Scientist: The target is a Burkholderiales protein annotated as a predicted transcriptional regulator, possibly just one domain of it.

Target sequence: MSMIRAIRDRLGDTQTQLAQGMGCSQSNVSLYEKGQTVPPSAAKALIAYATTKGVKVTFEDIYGEASHGSAALVSLAPQKGARA

Starting nanobody, numbered sequentially along the chain: EVQLVESGGGVVQPGGSLRLSCAASGSTGRISWAAWYRQAPGKQRELVALINSRNFATSADSVKGRFTISRVNAKDTVYLQMNSLRPEDTALYYCYMLFEYRGSVAEYWGQGTLVTVSS

Co-folded model of the target and the binder:
Amino acid sequence: MSMIRAIRDRLGDTQTQLAQGMGCSQSNVSLYEKGQTVPPSAAKALIAYATTKGVKVTFEDIYGEASHGSAALVSLAPQKGARA
Amino acid sequence: EVQLVESGGGVVQPGGSLRLSCAASGSTGRISWAAWYRQAPGKQRELVALINSRNFATSADSVKGRFTISRVNAKDTVYLQMNSLRPEDTALYYCYMLFEYRGSVAEYWGQGTLVTVSS
Repeated sequence: MSMIRAIRDRLGDTQTQLAQGMGCSQSNVSLYEKGQTVPPSAAKALIAYATTKGVKVTFEDIYGEASHGSAALVSLAPQKGARA
Repeated sequence: EVQLVESGGGVVQPGGSLRLSCAASGSTGRISWAAWYRQAPGKQRELVALINSRNFATSADSVKGRFTISRVNAKDTVYLQMNSLRPEDTALYYCYMLFEYRGSVAEYWGQGTLVTVSS
């Protein structure tokens, strides 16, 4: 099961509903579920959308980075401004 | 450099309404998605509402049905209409925008506008 499919199951969404919430196409969601790398902007959008539905999603949930190759997680760091 | 300017905060009685505005100046590219966050004293910043480039808008459960985020396509401006305000809505409200241009992304935060709900 892909990381994105697992998140979608937790949200209770169809691919179309998740795409709407993320601001992308249903085809994008299908490709992410097949292993296409989720861009940083899409990952942040997914996390924010999930929060509005009461579901906590982390970058680890999206990328599954418990091993090497964590450069993608480092590149997702916020650039500027105040944070929570 | 992009700057986000919030306005519309103030003091209001319970049950009242406020409309927050957030305008981006100096922007290059388009808003991919925008949001309002809030932070009450001693609490973590929390997401209140978001709107994306496909005009899908949604609010957090705590404010669902009372707060509505919107945007005007001809401007880099987002709004938060706040109705039926309660004392627990008292917080510093922050605007957030993520811009995209030719594959690059940039995130910006406003400095915040204070909303106080008290009798």

Colleague: Every structure and outcome here is computed, and none comes from measurement.

Scientist: The first variant changes the binder's Trp33 to Gln and Ala106 to Asn. Trp33, in CDR1, rests on the target's helical Lys44, Ala45 and Ala48, while Ala106, in CDR3, grazes its Gln79. What happens to binding?

Colleague: It likely goes down, so the starting design remains the template. The pose shifts, Gln33 only brushes those helix residues, and Asn106 has no lasting contact. Losing a broad ring over small alanines could explain it, though either change may contribute.

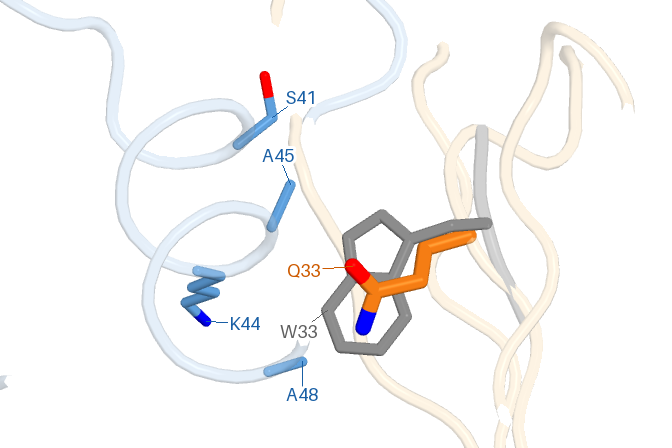
Trp33 to Gln near target Lys44, Ala45 and Ala48, with the old side chain gray, the new one orange and target residues blue. In every panel, a dashed line is a polar contact in that particular model; the text goes by what most predictions agree on, which may be fewer bonds.

Scientist: The binder's Glu107, in CDR3, lies against the target's Lys44 and forms a salt bridge with it. What does Glu107 to Trp do?

Colleague: It is predicted to weaken binding greatly, and no reliable pose emerges. A bulky, neutral ring cannot balance the lysine's positive charge, which may be the problem.

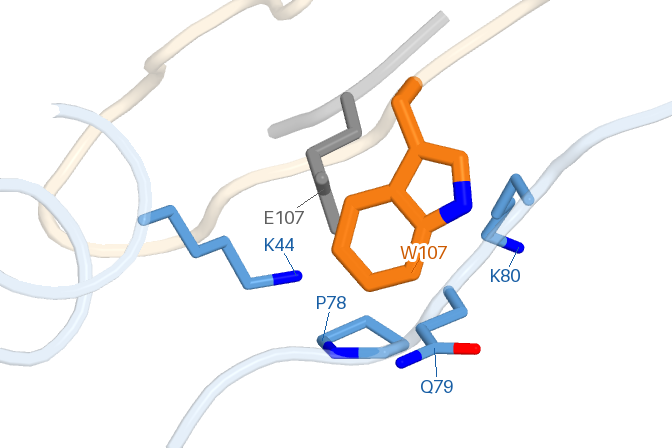
Glu107 to Trp near target Lys44, Pro78, Gln79 and Lys80.

Scientist: Next come Asn52 to Leu and Leu98 to Thr. Asn52, in CDR2, hydrogen-bonds to the target's backbone at Gln20 and Gly21 and touches its Gly23. Leu98, in CDR3, meets target Ser41 and Lys44. Would you expect this to destabilise the complex?

Colleague: Yes, likely severely, with no dependable placement for the binder. Leucine's side chain cannot hydrogen-bond, and threonine offers less nonpolar surface, so either loss could matter.

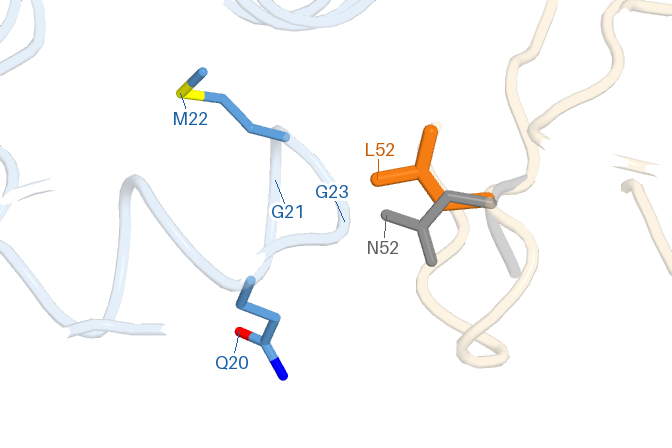
Asn52 to Leu, overlaid on the template's pose, near target Gln20, Gly21 and Gly23.

Scientist: What happens with Glu107 to Asp, at the binder's salt bridge to target Lys44?

Colleague: Binding likely drops sharply, and the pose becomes uncertain. Aspartate keeps the charge but is one carbon shorter, so reach seems to matter too.

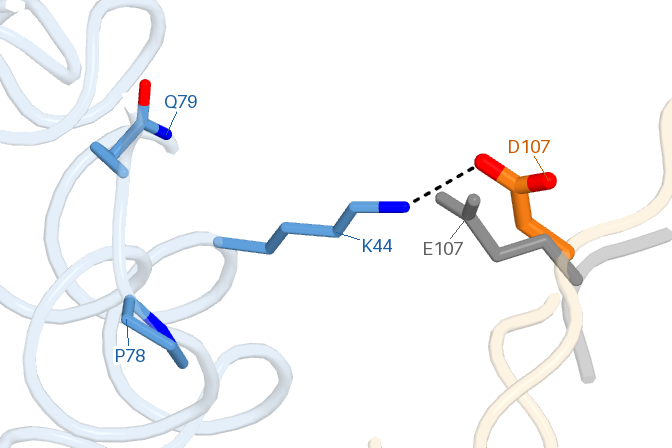
Glu107 to Asp near target Lys44, Pro78 and Gln79.

Scientist: What do Trp33 to Phe and Ser104 to Ile do? Trp33 covers target Lys44, Ala45 and Ala48, while Ser104, in CDR3, has no regular partner.

Colleague: They strengthen predicted binding, and this variant becomes the template. Phe33 covers the same residues, and Ile104 stays clear of the target. A compact ring may suit this helix where glutamine seemed not to, but the gain could come from either change.

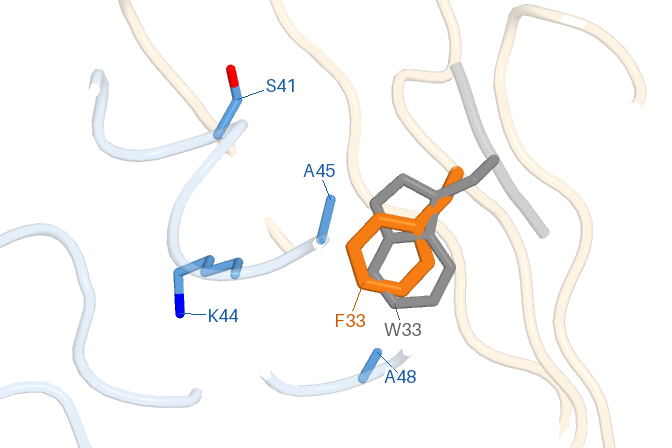
Trp33 to Phe near target Lys44, Ala45 and Ala48.

Scientist: The binder's Phe56, in CDR2, sits against target Gln20, Gly21 and Tyr49. Would you expect Phe56 to Tyr to destabilise the complex?

Colleague: Yes, it is likely less stable, so Phe56 stays. Tyrosine touches the same residues, so the contacts don't explain it. Perhaps its hydroxyl gives up water without finding a partner.

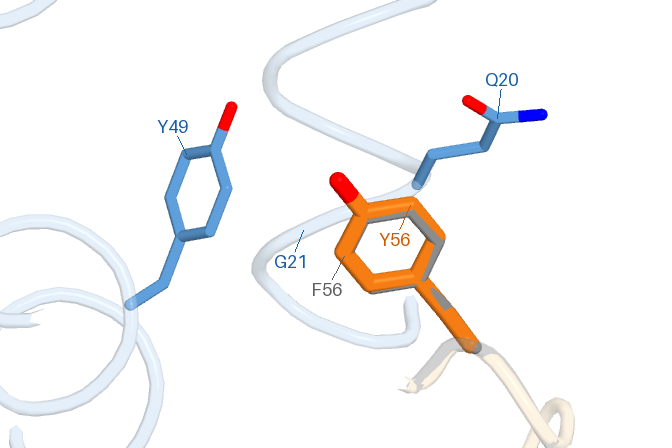
Phe56 to Tyr near target Gln20, Gly21 and Tyr49.

Scientist: The binder's Arg30, in CDR1, has no lasting contact with the target. What happens with Arg30 to Ser?

Colleague: Binding likely stays about level, and the template keeps arginine. Serine doesn't engage the target either, which probably explains the indifference.

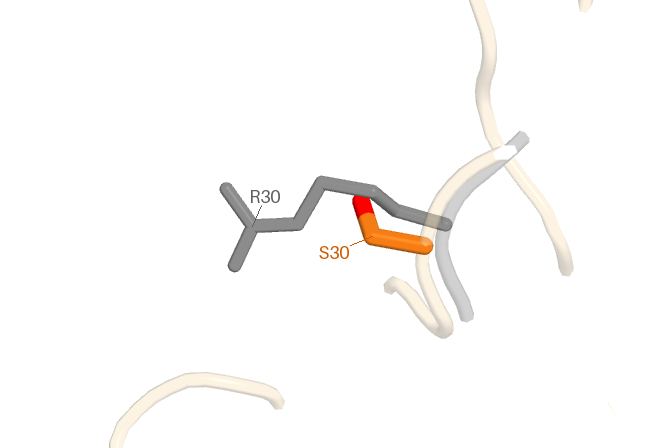
Arg30 to Ser, with no target residue close enough to be drawn.

Scientist: What do Thr58 to Leu and Glu107 to Met do? The binder's Thr58, in CDR2, touches target Thr52, and Glu107 pairs with target Lys44.

Colleague: They greatly weaken predicted binding, leaving no trustworthy pose. Methionine has length without charge, which fits a need for both at 107, although Leu58 may share the blame.

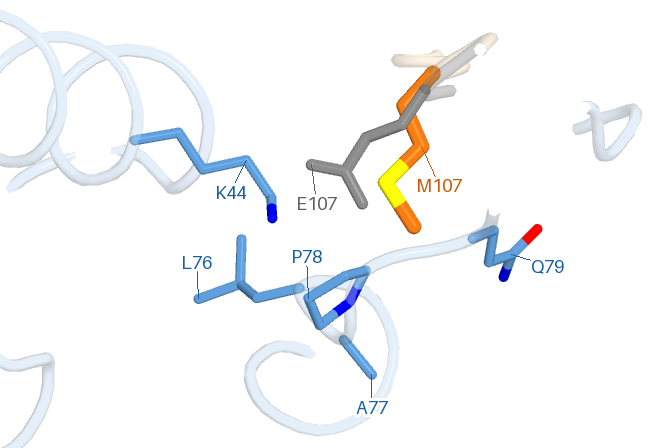
Glu107 to Met, overlaid on the template's pose, near target Lys44, Pro78 and Gln79.

Scientist: The binder's Ser32, in CDR1, only skims target Ser41. Would you expect Ser32 to Val to destabilise the complex?

Colleague: No, it is likely stabilised, and Val32 joins the template. Valine settles against Ser41, while the binder's Leu98 loses its contact there. The branched side chain probably fills that space more snugly.

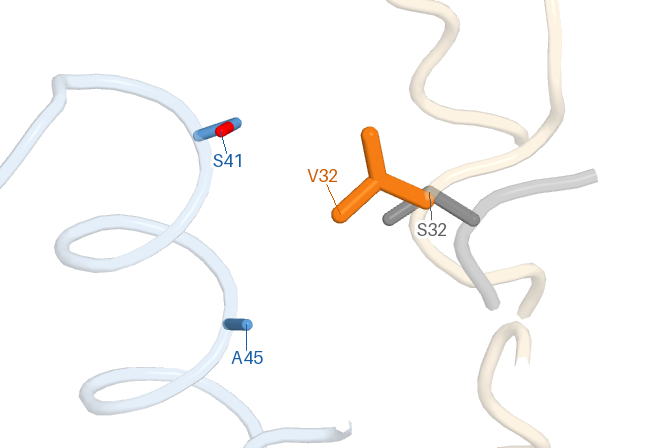
Ser32 to Val near target Ser41 and Ala45.

Scientist: Now Ile31 to Leu and Arg54 to Ile. Ile31, in CDR1, is away from the interface. Arg54, in CDR2, lies along the target's loop at Gly23 and Cys24, hydrogen-bonding to the Cys24 backbone. What happens to binding?

Colleague: It likely goes up, and both changes enter the template. Ile54 gives up the hydrogen bond and nestles against target Gln20 and Gly23. Leu31 makes no steady contact, while the binder's Glu100 gains packing against target Ser41. Nonpolar contact may compensate for the lost bond, but the two changes can't be separated.

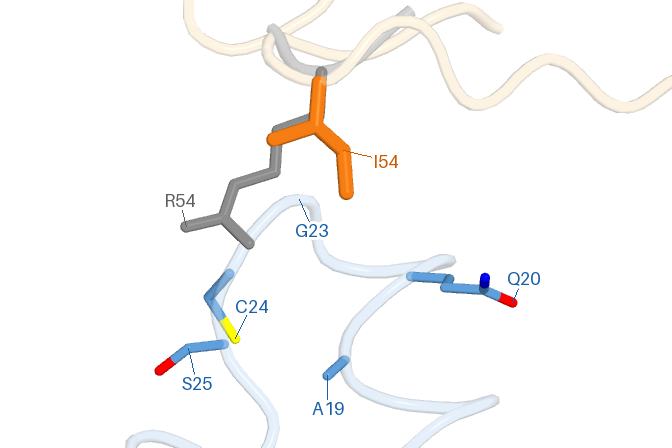
Arg54 to Ile near target Gln20, Gly23 and Cys24.

Scientist: What do Ser53 to Thr and Leu98 to Phe do? The binder's Ser53, in CDR2, grazes target Gly23, and Leu98 leans on target Lys44.

Colleague: Predicted binding is much weaker. Thr53 still only grazes Gly23. Phe98 reaches both Ser41 and Lys44, but the binder's Val105 loses touch with target Pro40. The ring may crowd its neighbours, though threonine could also be costly.

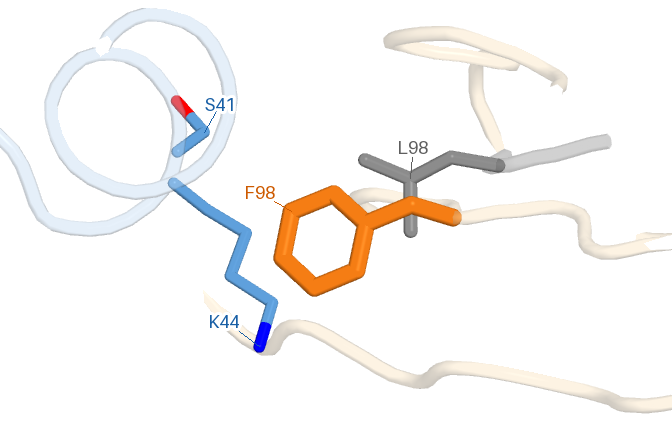
Leu98 to Phe near target Ser41 and Lys44.

Scientist: Would you expect Leu50 to His with Ser53 to Glu to destabilise the complex? Leu50, in CDR2, lies on target Ala48, Tyr49 and Thr52, and Ser53 is just within reach of target Gly23.

Colleague: Yes, likely by a lot, and the binder finds no convincing position. Polar histidine may suit that largely nonpolar helix face poorly, or glutamate may be awkward at 53.

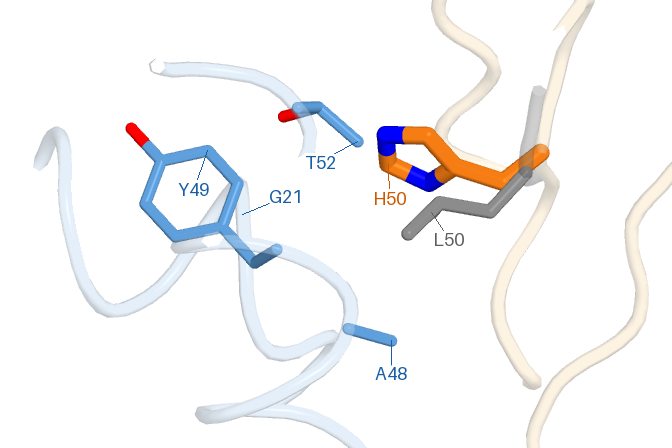
Leu50 to His near target Ala48, Tyr49 and Thr52.

Scientist: What happens with Ser53 to Val alone, at that light contact with target Gly23?

Colleague: Binding likely goes down, so serine stays. Valine remains marginal to Gly23, and the binder's Glu100 loses its packing against target Ser41. The contacts offer no direct cause, but larger side chains at 53 may disturb the loop.

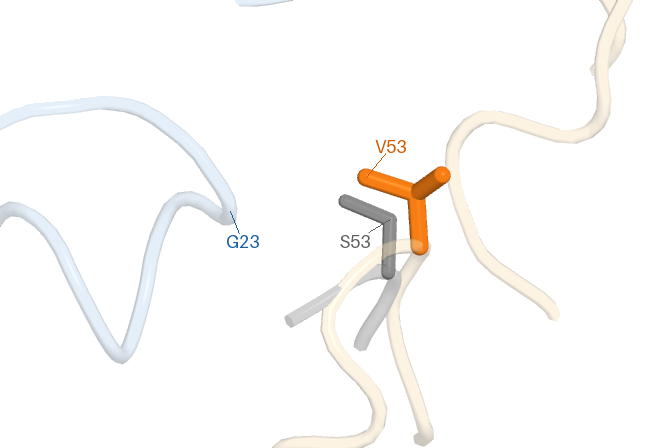
Ser53 to Val near target Gly23.

Scientist: What do Asn52 to Arg and Ile54 to Leu do? Asn52 bonds to the target backbone at Gln20 and Gly21, and Ile54 touches target Gln20 and Gly23.

Colleague: They are predicted to weaken binding markedly, with no reliable pose. Arginine can donate hydrogen bonds but may be too long for this spot. Leucine's own effect is unknown.

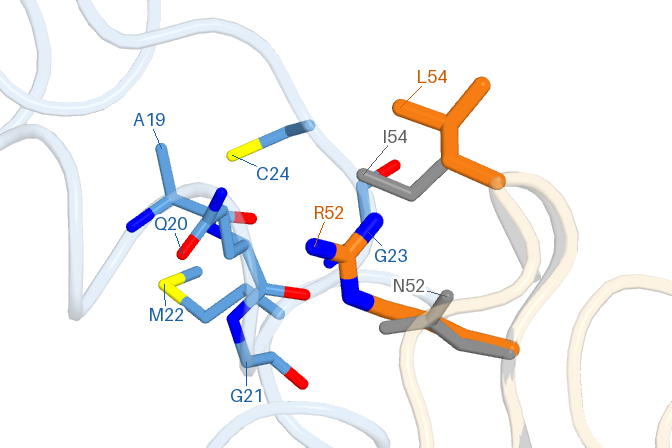
Asn52 to Arg and Ile54 to Leu, overlaid on the template's pose, near target Gln20, Gly21 and Gly23.

Scientist: Would you expect Asn52 to Leu with Val105 to Ile to destabilise the complex? Asn52 holds that same backbone, and Val105, in CDR3, contacts target Pro40, Ser41 and Lys44.

Colleague: Yes, likely severely, and the placement is again uncertain. Both variants carrying Leu52 fare poorly, which points toward the missing hydrogen bonds without clearing Ile105.

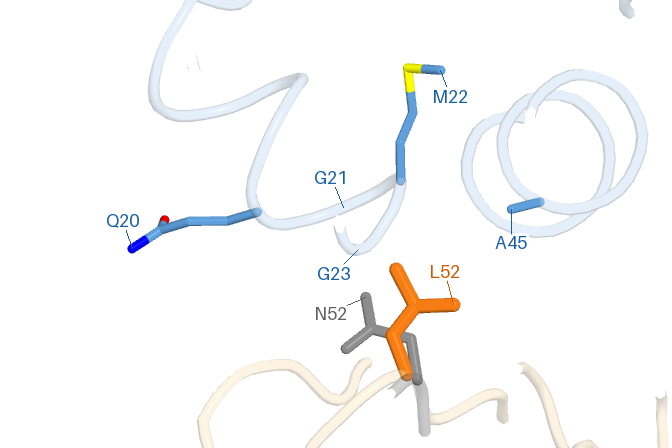
Asn52 to Leu, overlaid on the template's pose, near target Gln20, Gly21 and Gly23.

Scientist: What happens with Asn52 to Tyr alone, facing target Gln20, Gly21 and Gly23?

Colleague: Binding likely falls steeply, with no dependable pose. This isolates position 52. Glycines leave the target's backbone exposed, and a short amide probably meets it in a way that leucine, arginine and tyrosine cannot.

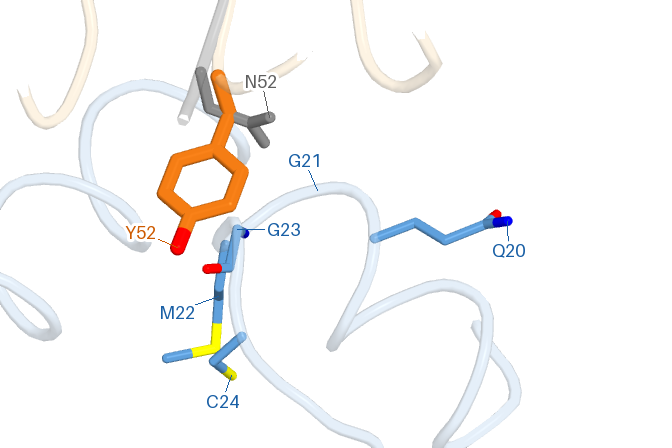
Asn52 to Tyr, overlaid on the template's pose, near target Gln20, Gly21 and Gly23.

Scientist: The binder's Glu100, in CDR3, rests against target Ser41. What does Glu100 to Leu do?

Colleague: It greatly weakens predicted binding, and no clear pose survives. Glu100 hydrogen-bonds to Ser41 in the starting design, so a polar group may matter here, even though the template shows only packing.

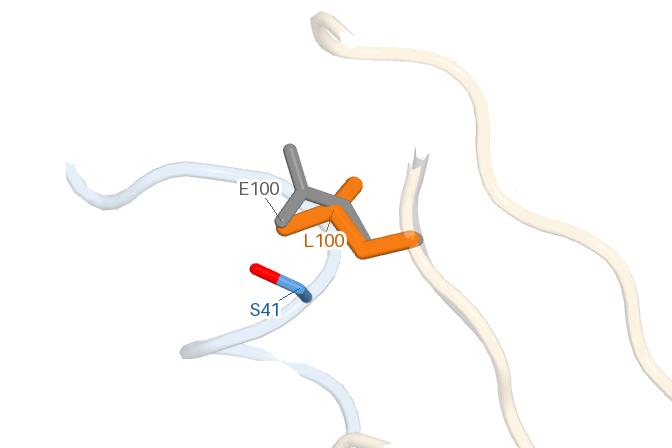
Glu100 to Leu, overlaid on the template's pose, near target Ser41.

Scientist: Which design comes out best overall?

Colleague: The template carrying Leu31, Val32, Phe33, Ile54 and Ile104. It is predicted to bind far better than the start, with a confidently modelled interface.

Final sequence: EVQLVESGGGVVQPGGSLRLSCAASGSTGRLVFAAWYRQAPGKQRELVALINSINFATSADSVKGRFTISRVNAKDTVYLQMNSLRPEDTALYYCYMLFEYRGIVAEYWGQGTLVTVSS

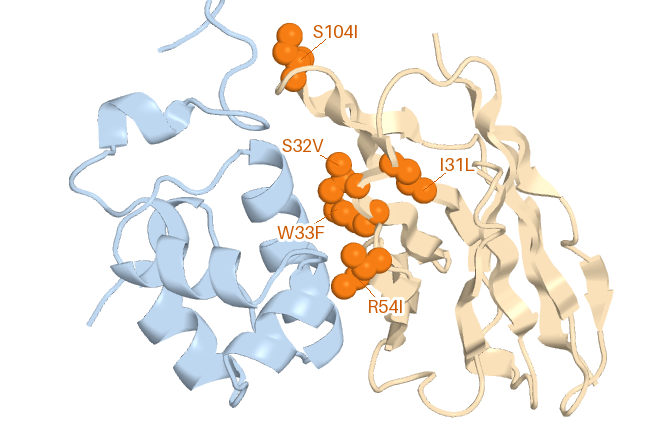
The final complex, with the target pale blue, the binder pale orange and side chains that differ from the start as orange spheres.

Scientist: So what does this target want from a binder?

Colleague: The predictions favor nonpolar cover for the target's helical surface from Lys44 to Thr52, supplied by the binder's Phe33, Leu50, Leu98 and framework Leu47, with Thr58 alongside. Val32 suits target Ser41, and Val105 lies over Pro40, Ser41 and Lys44. Around target Gln20 to Gly23, they favor Phe56's plain ring and accommodate Ile54.

Among polar residues, they favor the short amide of Asn52 for the target's backbone, the charge and reach of Glu107 for its Lys44, and Glu100 beside its Ser41. They argue against replacing those residues, adding a hydroxyl at 56 or enlarging Ser53. Polar replacements at 33 and 50 and a ring at 98 also look unfavorable, though that evidence comes only from paired changes.